# Editing a helical minibinder against a Spo0A homolog

A surface that mixes charged and oily side chains is hard to bind, because covering it strips water from polar groups that then need new partners. That was the problem at this site on the Stage 0 sporulation protein A homolog from Eubacteriales, formed mostly by strands and loops. Every structure and binding outcome here was computed, with nothing measured at the bench.

Target sequence: MGDEALRLIRVAIVEDDPKAVELLRSYLDRYEKSAGVTVEVTVYADGAEAVECYTPIYDVLLLDIEMPHLDGMSAAGRIRAVDPDVIMIFITNMAKYAIKGYEVGALDFVLKPVSYFAFALKMDKVVATLQSREQRSLLVPTEDGMLRLSTHGITYIEVIDHQLQIHTAGRVYTMPGTLSGMEETLAGANFARCNKGYLVNLRHVAEIKGNFAVVGGEQLLISRRRREEFLAAVAAYYGGGGR

Starting binder: DRRFDRVRRVIRALMRENPGNPEFYAFLQRILDAINNFNDDGDDFRRFVRSLIRPLRAALRKLLRSMDDDDDDDDKFRRAQRLRFLIFLLEAML

The two are predicted to dock like this:
Amino acid sequence: MGDEALRLIRVAIVEDDPKAVELLRSYLDRYEKSAGVTVEVTVYADGAEAVECYTPIYDVLLLDIEMPHLDGMSAAGRIRAVDPDVIMIFITNMAKYAIKGYEVGALDFVLKPVSYFAFALKMDKVVATLQSREQRSLLVPTEDGMLRLSTHGITYIEVIDHQLQIHTAGRVYTMPGTLSGMEETLAGANFARCNKGYLVNLRHVAEIKGNFAVVGGEQLLISRRRREEFLAAVAAYYGGGGR
Amino acid sequence: DRRFDRVRRVIRALMRENPGNPEFYAFLQRILDAINNFNDDGDDFRRFVRSLIRPLRAALRKLLRSMDDDDDDDDKFRRAQRLRFLIFLLEAML
């Protein structure tokens, strides 16, 4: 049984036609089973709502370009302004939009009518892109040798007695090192310090609760010295501040 | 019972690091005593482990509520880290 590096893919669908949404949901369910991934789907029936409510927590956006109030291209542009990383797939009956897709850095298009085969090929490209980004990993020692941990599965890293404790959903791994060194290693992977003793994966911050970040079910103190910078990083990651 | 050797070591470290806190020391001693008196022959292991986790989680919550965001409060921060690690060790037995 291989590494489950892409266990969860967060998909947002921006589409006002309920029948089109139902079709895409059915295709994602079929893809989930055939590709061995877990897919979480959020639906925005309105491009304006998608823009106003947008947080940068999604791995991929499936956007119908032709919507009545705010077209999908305009919504894509506004979302890209606050989320440089999300993968965008446009769903359109007009091939001419390929040029405008370049302006927002769209990964690809799916032409209507949407067949499962065409959709699955684009999702394969999405998965390959996410895997390329997630090639960042840590070699951690275990009793059985070295293990390559994907950064996606790390919730937070702390230092105890000069040893790094690397938290995942399943277990904690111990290795020598410093949080400063680890911060450099994980640059660009959306980790931020909330304390002299914690390096947090922003993807796994469930909420901010007073002086605590809730991460992986644990309350991690946000120190006064780091509060402004940490909350800015969280806001940029979830609130769309363009980082 | 060797299954608890790591747990005992963390508890003893917490006791050494917090000599001026007699209530916390007594709390940790009660947990050590419960572990030392655990009889695997007649006791539900999973239920026993959960019975240790619950008061440790309560102690951690109480400690977190008492902490401010001052970087200079190293003793409380270290205590919280060790309590969390102790809880993790116990949860891993379930």
């Amino acid at each position: 049984m291989g590494d489950e590096a892409l266990r969860l893919i967060r998909v947002a669908i921006v589409e006002d036609d309920p029948k089109a949404v139902e079709l895409l949901r059915s295709y994602l369910d079929r893809y989930e089973k055939s590709a061995g991934v877990t897919v979480e789907v959020t639906v925005y029936a309105d491009g304006a709502e998608a823009v106003e409510c947008y947080t940068p927590i999604y791995d991929v956006l499936l956007l119908d370009i032709e919507m009545p109030h705010l077209d999908g291209m305009s919504a894509a542009g506004r979302i890209r302004a606050v989320d440089p990383d999300v993968i965008m797939i446009f769903i359109t009956n007009m091939a001419k939009y390929a040029i405008k897709g370049y302006e927002v850095g769209a990964l690809d298009f799916v032409l209507k009518p949407v067949s499962y085969f065409a959709f699955a090929l684009k999702m394969d490209k999405v998965v390959a892109t996410l895997q390329s980004r997630e090639q960042r990993s840590l070699l951690v020692p275990t009793e059985d040798g070295m293990l390559r941990l994907s950064t996606h599965g790390i919730t937070y890293i702390e230092v105890i007695d000069h040893q790094l404790q690397i938290h995942t959903a399943g277990r904690v791994y111990t290795m020598p090192g410093t949080l400063s060194g680890m911060e450099e290693t994980l640059a660009g992977a959306n980790f931020a310090r909330c304390n002299k003793g914690y390096l947090v994966n922003l993807r796994h911050v469930a909420e901010i609760k007073g002086n605590f970040a809730v991460v992986g079910g644990e309350q991690l103190l946000i120190s006064r010295r780091r509060r402004e910078e940490f909350l800015a990083a969280v806001a940029a990651y979830y609130g769309g501040g363009g980082r | 019972d060797r299954r608890f050797d790591r747990v005992r070591r963390v508890i003893r470290a917490l006791m050494r690091e917090n000599p001026g806190n007699p209530e916390f020391y007594a709390f940790l001693q009660r947990i050590l005593d419960a572990i030392n008196n655990f009889n695997d022959d007649g006791d539900d292991f999973r239920r026993f482990v959960r019975s240790l986790i619950r008061p440790l989680r309560a102690a951690l919550r109480k400690l977190l509520r008492s902490m401010d965001d001052d970087d200079d409060d190293d003793d409380k921060f270290r205590r919280a880290q060790r309590l969390r690690f102790l809880i993790f060790l116990l949860e891993a037995m379930l």

Each mutant was made from, and compared with, the best design so far, called the template. All edits were in the 94-residue binder, and residues numbered above 94 belong to the target.

## E17→N

E17, in helix 1, had no stable contact with the target. With asparagine there, computed binding went down and the complex could not be modelled reliably. The contacts offered no explanation.

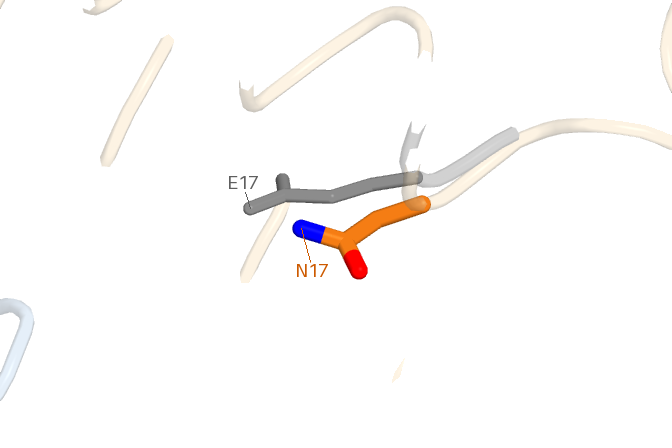
E17→N, with no target residue near enough to draw; close-ups show old side chains in gray, new ones in orange and target residues in blue. Dashes in these pictures mark polar contacts in a single prediction; a bond that most other predictions lack is treated as absent in the text.

## R57→L

R57, in helix 3, formed a salt bridge with target E218. The leucine mutant was far inferior by the score, with no dependable binding geometry. Leucine cannot pair with a carboxylate, so the lost charge was the likely cause.

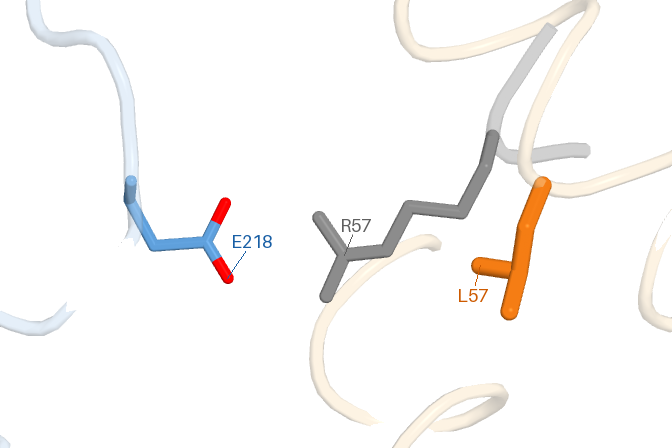
R57→L laid onto the template's pose, with target E218.

## F85→L

F85, in helix 4, only grazed target Q165. Leucine made computed binding go up, and this mutant became the template. L85 packed against target I160 and V172, suggesting that a flexible, branched chain fitted these aliphatic neighbours better than a rigid ring.

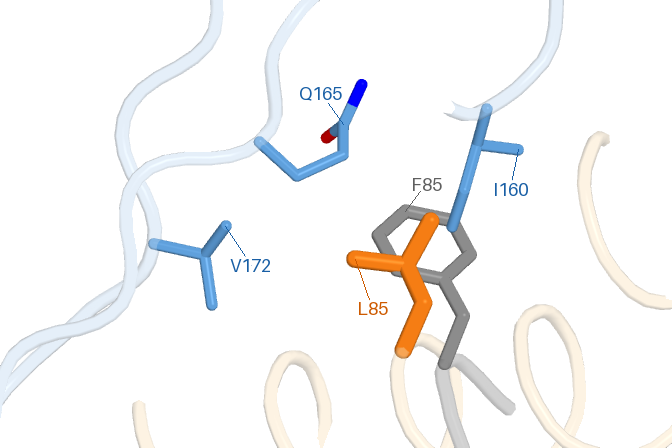
F85→L with target I160, Q165 and V172.

## R84→I

R84, in helix 4, hydrogen-bonded to target Y198 and the Q219 backbone, lay against E218 and L220, and formed a salt bridge with E218. Computed binding went down sharply with isoleucine, and the binder's placement became uncertain. Arginine's reach, charge and multiple hydrogen-bond donors probably served this whole cluster in a way a short hydrocarbon could not.

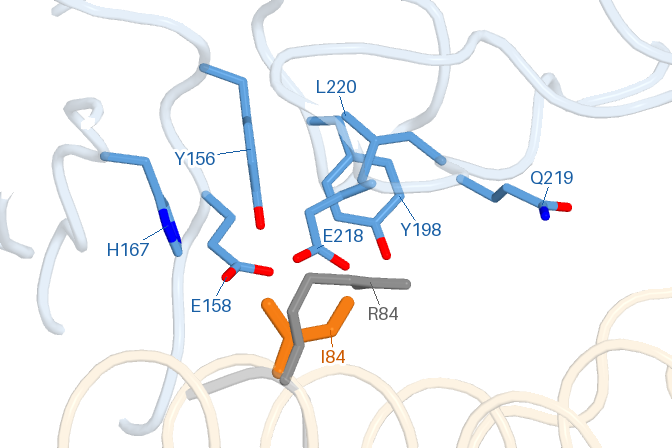
R84→I laid onto the template's pose, with target residues including Y198, E218, Q219 and L220.

## L60→I, Q81→D, R84→A

L60 in helix 3 brushed target E218, and R84 held its polar network. Q81 in helix 4 hydrogen-bonded to target E158 and the V159 backbone and rested on I160. This mutant was much inferior by the score and gave no trustworthy complex. Losing R84 could have sufficed, though aspartate may also have been repelled by E158.

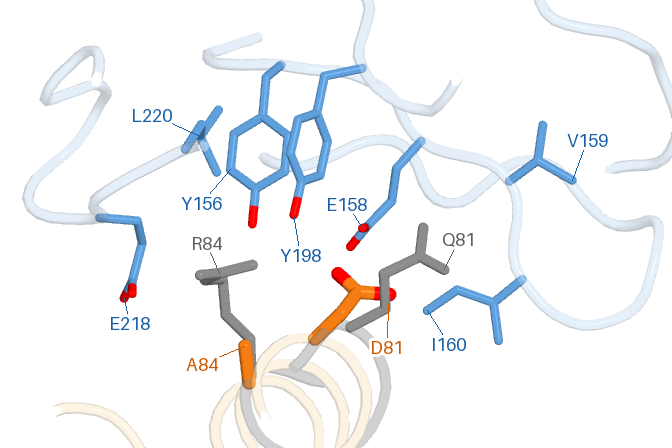
Q81→D and R84→A laid onto the template's pose, with target residues including E158, V159, I160, Y198 and E218.

## L64→V, R82→Y, A92→G

L64 in helix 3 lay against target F212. In helix 4, R82 paired with target D161 and A92 skimmed G170. Computed binding went down steeply, leaving no reliable model. The edits shortened a hydrophobic side chain, removed a charge and introduced helix-weakening glycine, and any could have contributed.

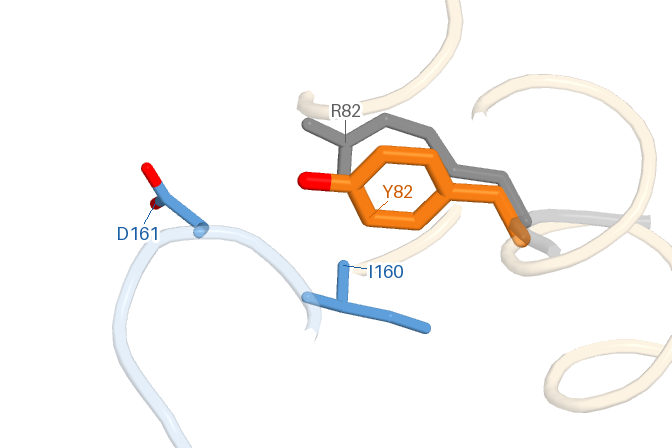
R82→Y with target I160 and D161.

## L60→M, D74→E, R84→M

L60 and R84 both met target E218, the former only lightly, while loop residue D74 formed a salt bridge with target K196. By the score, the mutant was far inferior, and its position on the target was unresolved. Methionine is long but lacks arginine's charge and donors, a plausible cause that was not separated from the other edits.

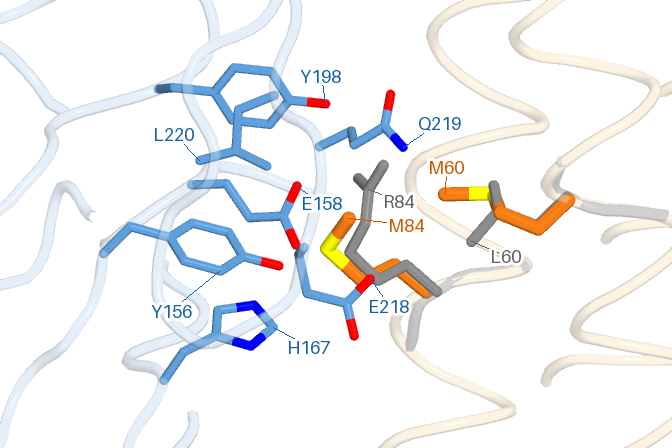
R84→M and L60→M laid onto the template's pose, with target residues including Y198, E218, Q219 and L220.

## L85→Y

L85 sat against target I160 and V172. Tyrosine sent computed binding down. Y85 made only glancing contact with I160 and Q165, much as the original phenylalanine had with Q165, so aromatic rings seemed a poor fit here.

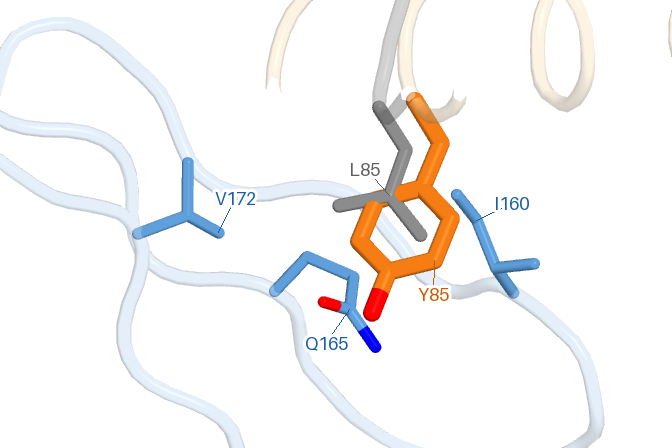
L85→Y with target I160, Q165 and V172.

## F88→H

F88, in helix 4, lay on target H167, V172 and E218. The histidine mutant was superior by the score and took over as template. H88 kept those contacts, reached Y156 and hydrogen-bonded to H167 and E218, while binder A92 settled against target R171. Imidazole probably suited this partly polar patch by adding hydrogen bonds while remaining a flat ring.

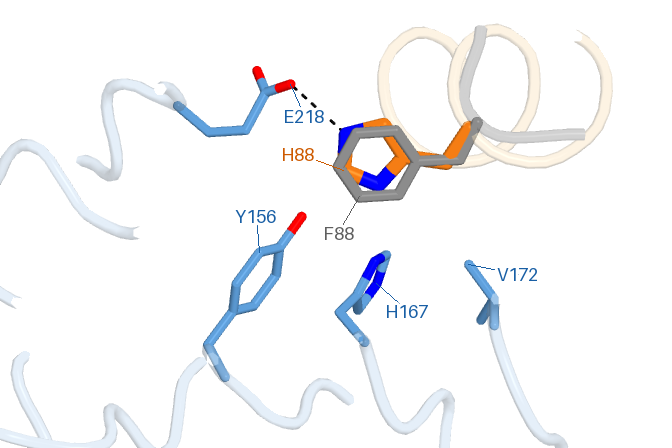
F88→H with target Y156, H167, V172 and E218.

## R57→N, R84→H, L85→Y

Both arginines formed salt bridges with target E218, and L85 covered I160 and V172. Computed binding went down a long way, with no credible complex. Asparagine and mostly neutral histidine probably left E218 without its charged partners, and tyrosine at 85 had already been unfavorable alone.

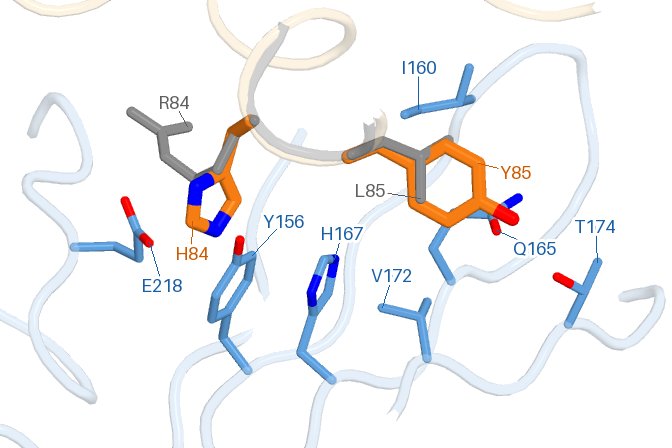
R84→H and L85→Y laid onto the template's pose, with target residues including I160, V172 and E218.

## L64→V, D69→T, L85→A

L64 contacted target F212, loop residue D69 touched N211 and paired with R224, and L85 met I160 and V172. The result was markedly inferior by the score. V64 and T69 still reached F212 and N211, but the salt bridge disappeared and A85 scarcely met I160. Binder R6 also lost hydrogen bonds to target Q165 and T174. Alanine was probably too small, though the blame could not be apportioned.

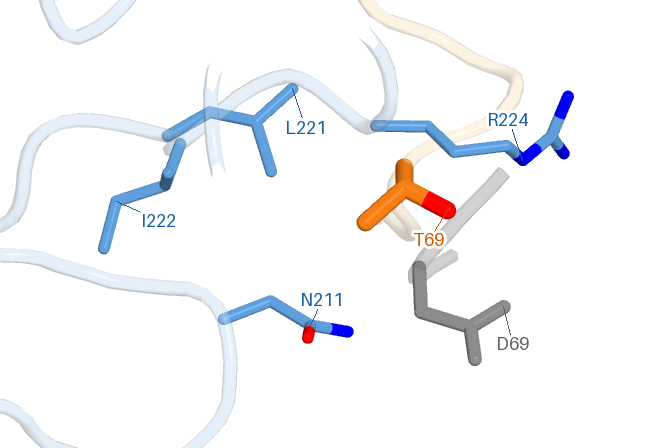
D69→T with target N211, L221, I222 and R224.

## F77→I

F77, in helix 4, spread across target N195, G197 and Y198. Isoleucine drove computed binding far down. I77 only brushed N195 and Y198. Binder L64 and M67 gained contacts, but R6 lost its hydrogen bonds and R84 left target L220. A broad ring probably covered this patch better than a β-branched chain.

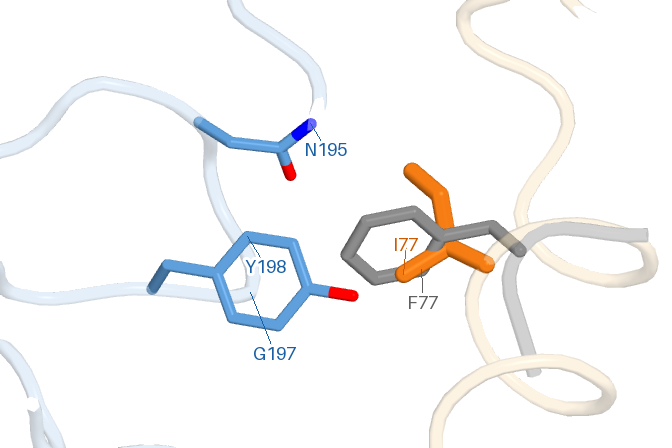
F77→I with target N195, G197 and Y198.

## R57→A, F77→M, R82→Q

R57 paired with target E218, F77 covered the patch around G197, and R82 lay on I160 while pairing with D161. This combination proved far inferior by the score and could not be placed with confidence. Removing two salt-bridging charges and the ring together probably cost too much.

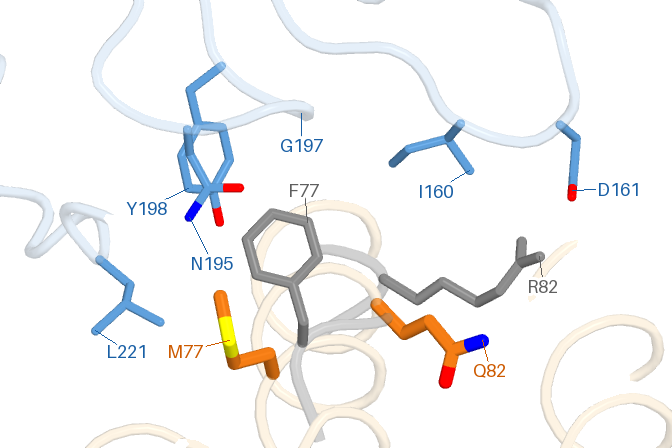
F77→M and R82→Q laid onto the template's pose, with target residues including I160, D161, G197 and Y198.

## E17→T, D68→S, R84→Y

In this template E17 sat near the like-charged target D161, loop residue D68 grazed L221, and R84 retained its network around E218. Computed binding went down heavily, and no convincing complex emerged. Tyrosine's inability to replace the arginine salt bridge was a likely, though unisolated, cause.

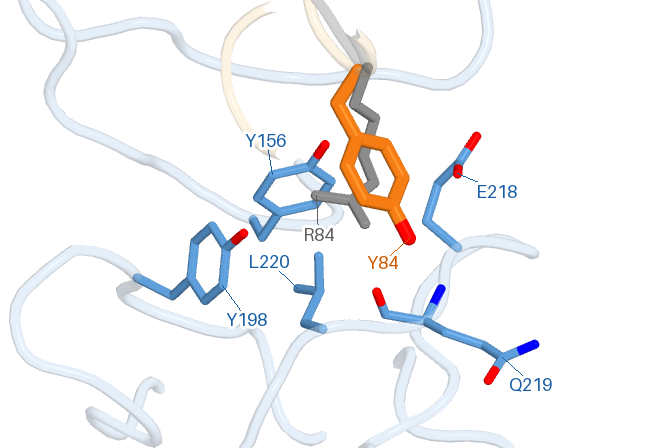
R84→Y laid onto the template's pose, with target Y156, Y198, E218, Q219 and L220.

## D70→M, R82→M, A92→L

Loop residue D70 lightly touched target R224, R82 met I160 and D161, and A92 rested on R171. The mutant was greatly inferior by the score, with an uncertain binding geometry. Adding hydrophobic bulk beside charged target residues may have been costly, particularly where it removed the D161 pairing.

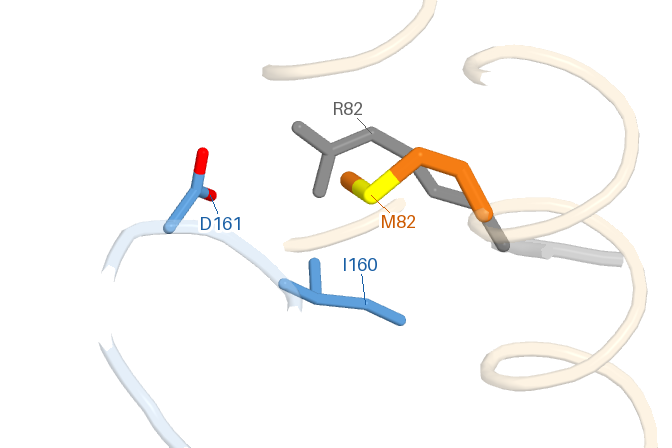
R82→M with target I160 and D161.

## F77→V

F77 still lay over target N195, G197 and Y198. With valine, computed binding went down, though less than with isoleucine. V77 packed on Y198 and L221 but left N195 and G197, and R6 again lost its hydrogen bonds. New contacts from binder L64, M67 and D71, including a D71 hydrogen bond to target S223, may have partly offset the missing ring.

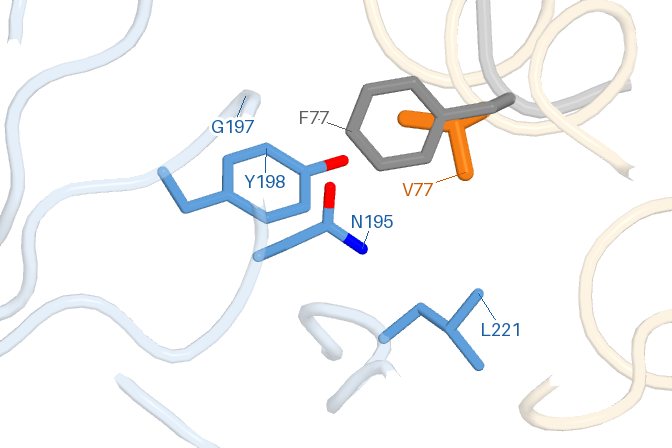
F77→V with target N195, G197, Y198 and L221.

## E17→N, I35→F, D69→G

E17 lay near target D161, I35 in helix 2 had no lasting target contact, and D69 touched N211 and paired with R224. Computed binding went up, and all three edits were kept.

Neither N17 nor F35 held a steady target contact, while G69 made a backbone-to-backbone hydrogen bond with R224. Binder R6 gained a hydrogen bond to the V172 backbone and F77 reached L221, although A92 left R171. Close approaches between like charges, E17 with D161 and binder E91 with E218, disappeared. Less repulsion and a more pliable loop may have helped, but no single edit earned the credit, and E17→N alone had been unfavorable in the starting design.

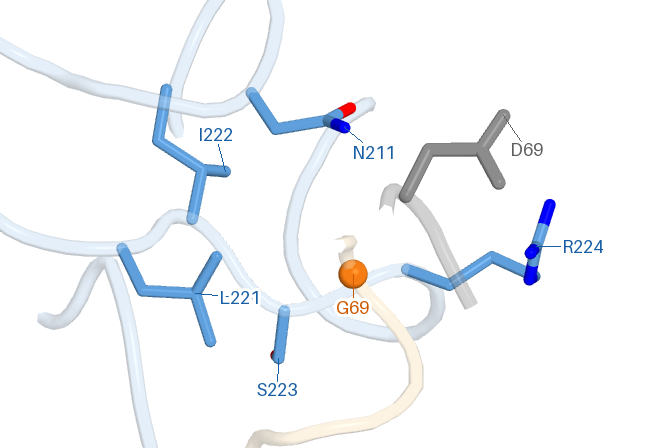
D69→G with target N211, L221, I222, S223 and R224.

## The resulting design

That last mutant was the best overall, carrying E17→N, I35→F, D69→G, F85→L and F88→H. It was far superior to the start by the score, and its interface was predicted with confidence.

Final binder: DRRFDRVRRVIRALMRNNPGNPEFYAFLQRILDAFNNFNDDGDDFRRFVRSLIRPLRAALRKLLRSMDGDDDDDDKFRRAQRLRLLIHLLEAML

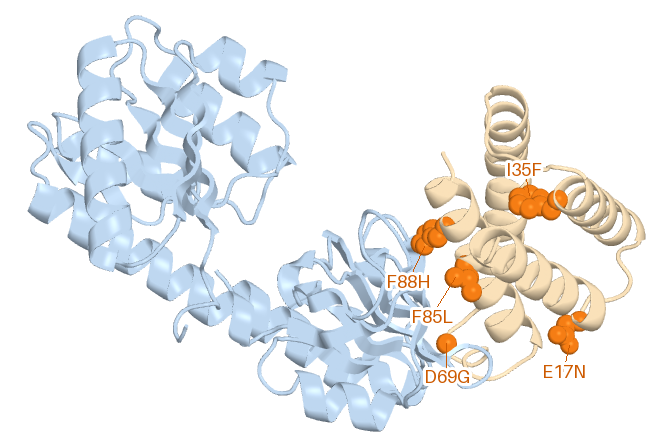
The final complex, with the target in pale blue, the binder in pale orange and side chains that differ from the start as orange spheres.

## What the target wants

The predictions favored an interface carried by helix 4, with support from helix 3. Target E218 was best served by arginines at binder positions 57 and 84, the latter also bonding to Y198 and Q219, and by a hydrogen-bonding histidine at 88. Packing favored phenylalanine at 77, over N195, G197 and Y198, and leucine at 85, against I160 and V172.

The final model also placed binder Q81 at target E158 and V159, R82 at D161, L64 on F212, R6 at Q165 and T174, and G69 and D70 at R224. None of these positions was edited alone, so their individual requirements remained less certain.

The predictions argued against uncharged replacements for R57 or R84, β-branched residues at 77, and aromatic rings at 85. They favored hydrophobic groups shaped to the site's nonpolar patches, with charged or hydrogen-bonding partners for the polar groups in between.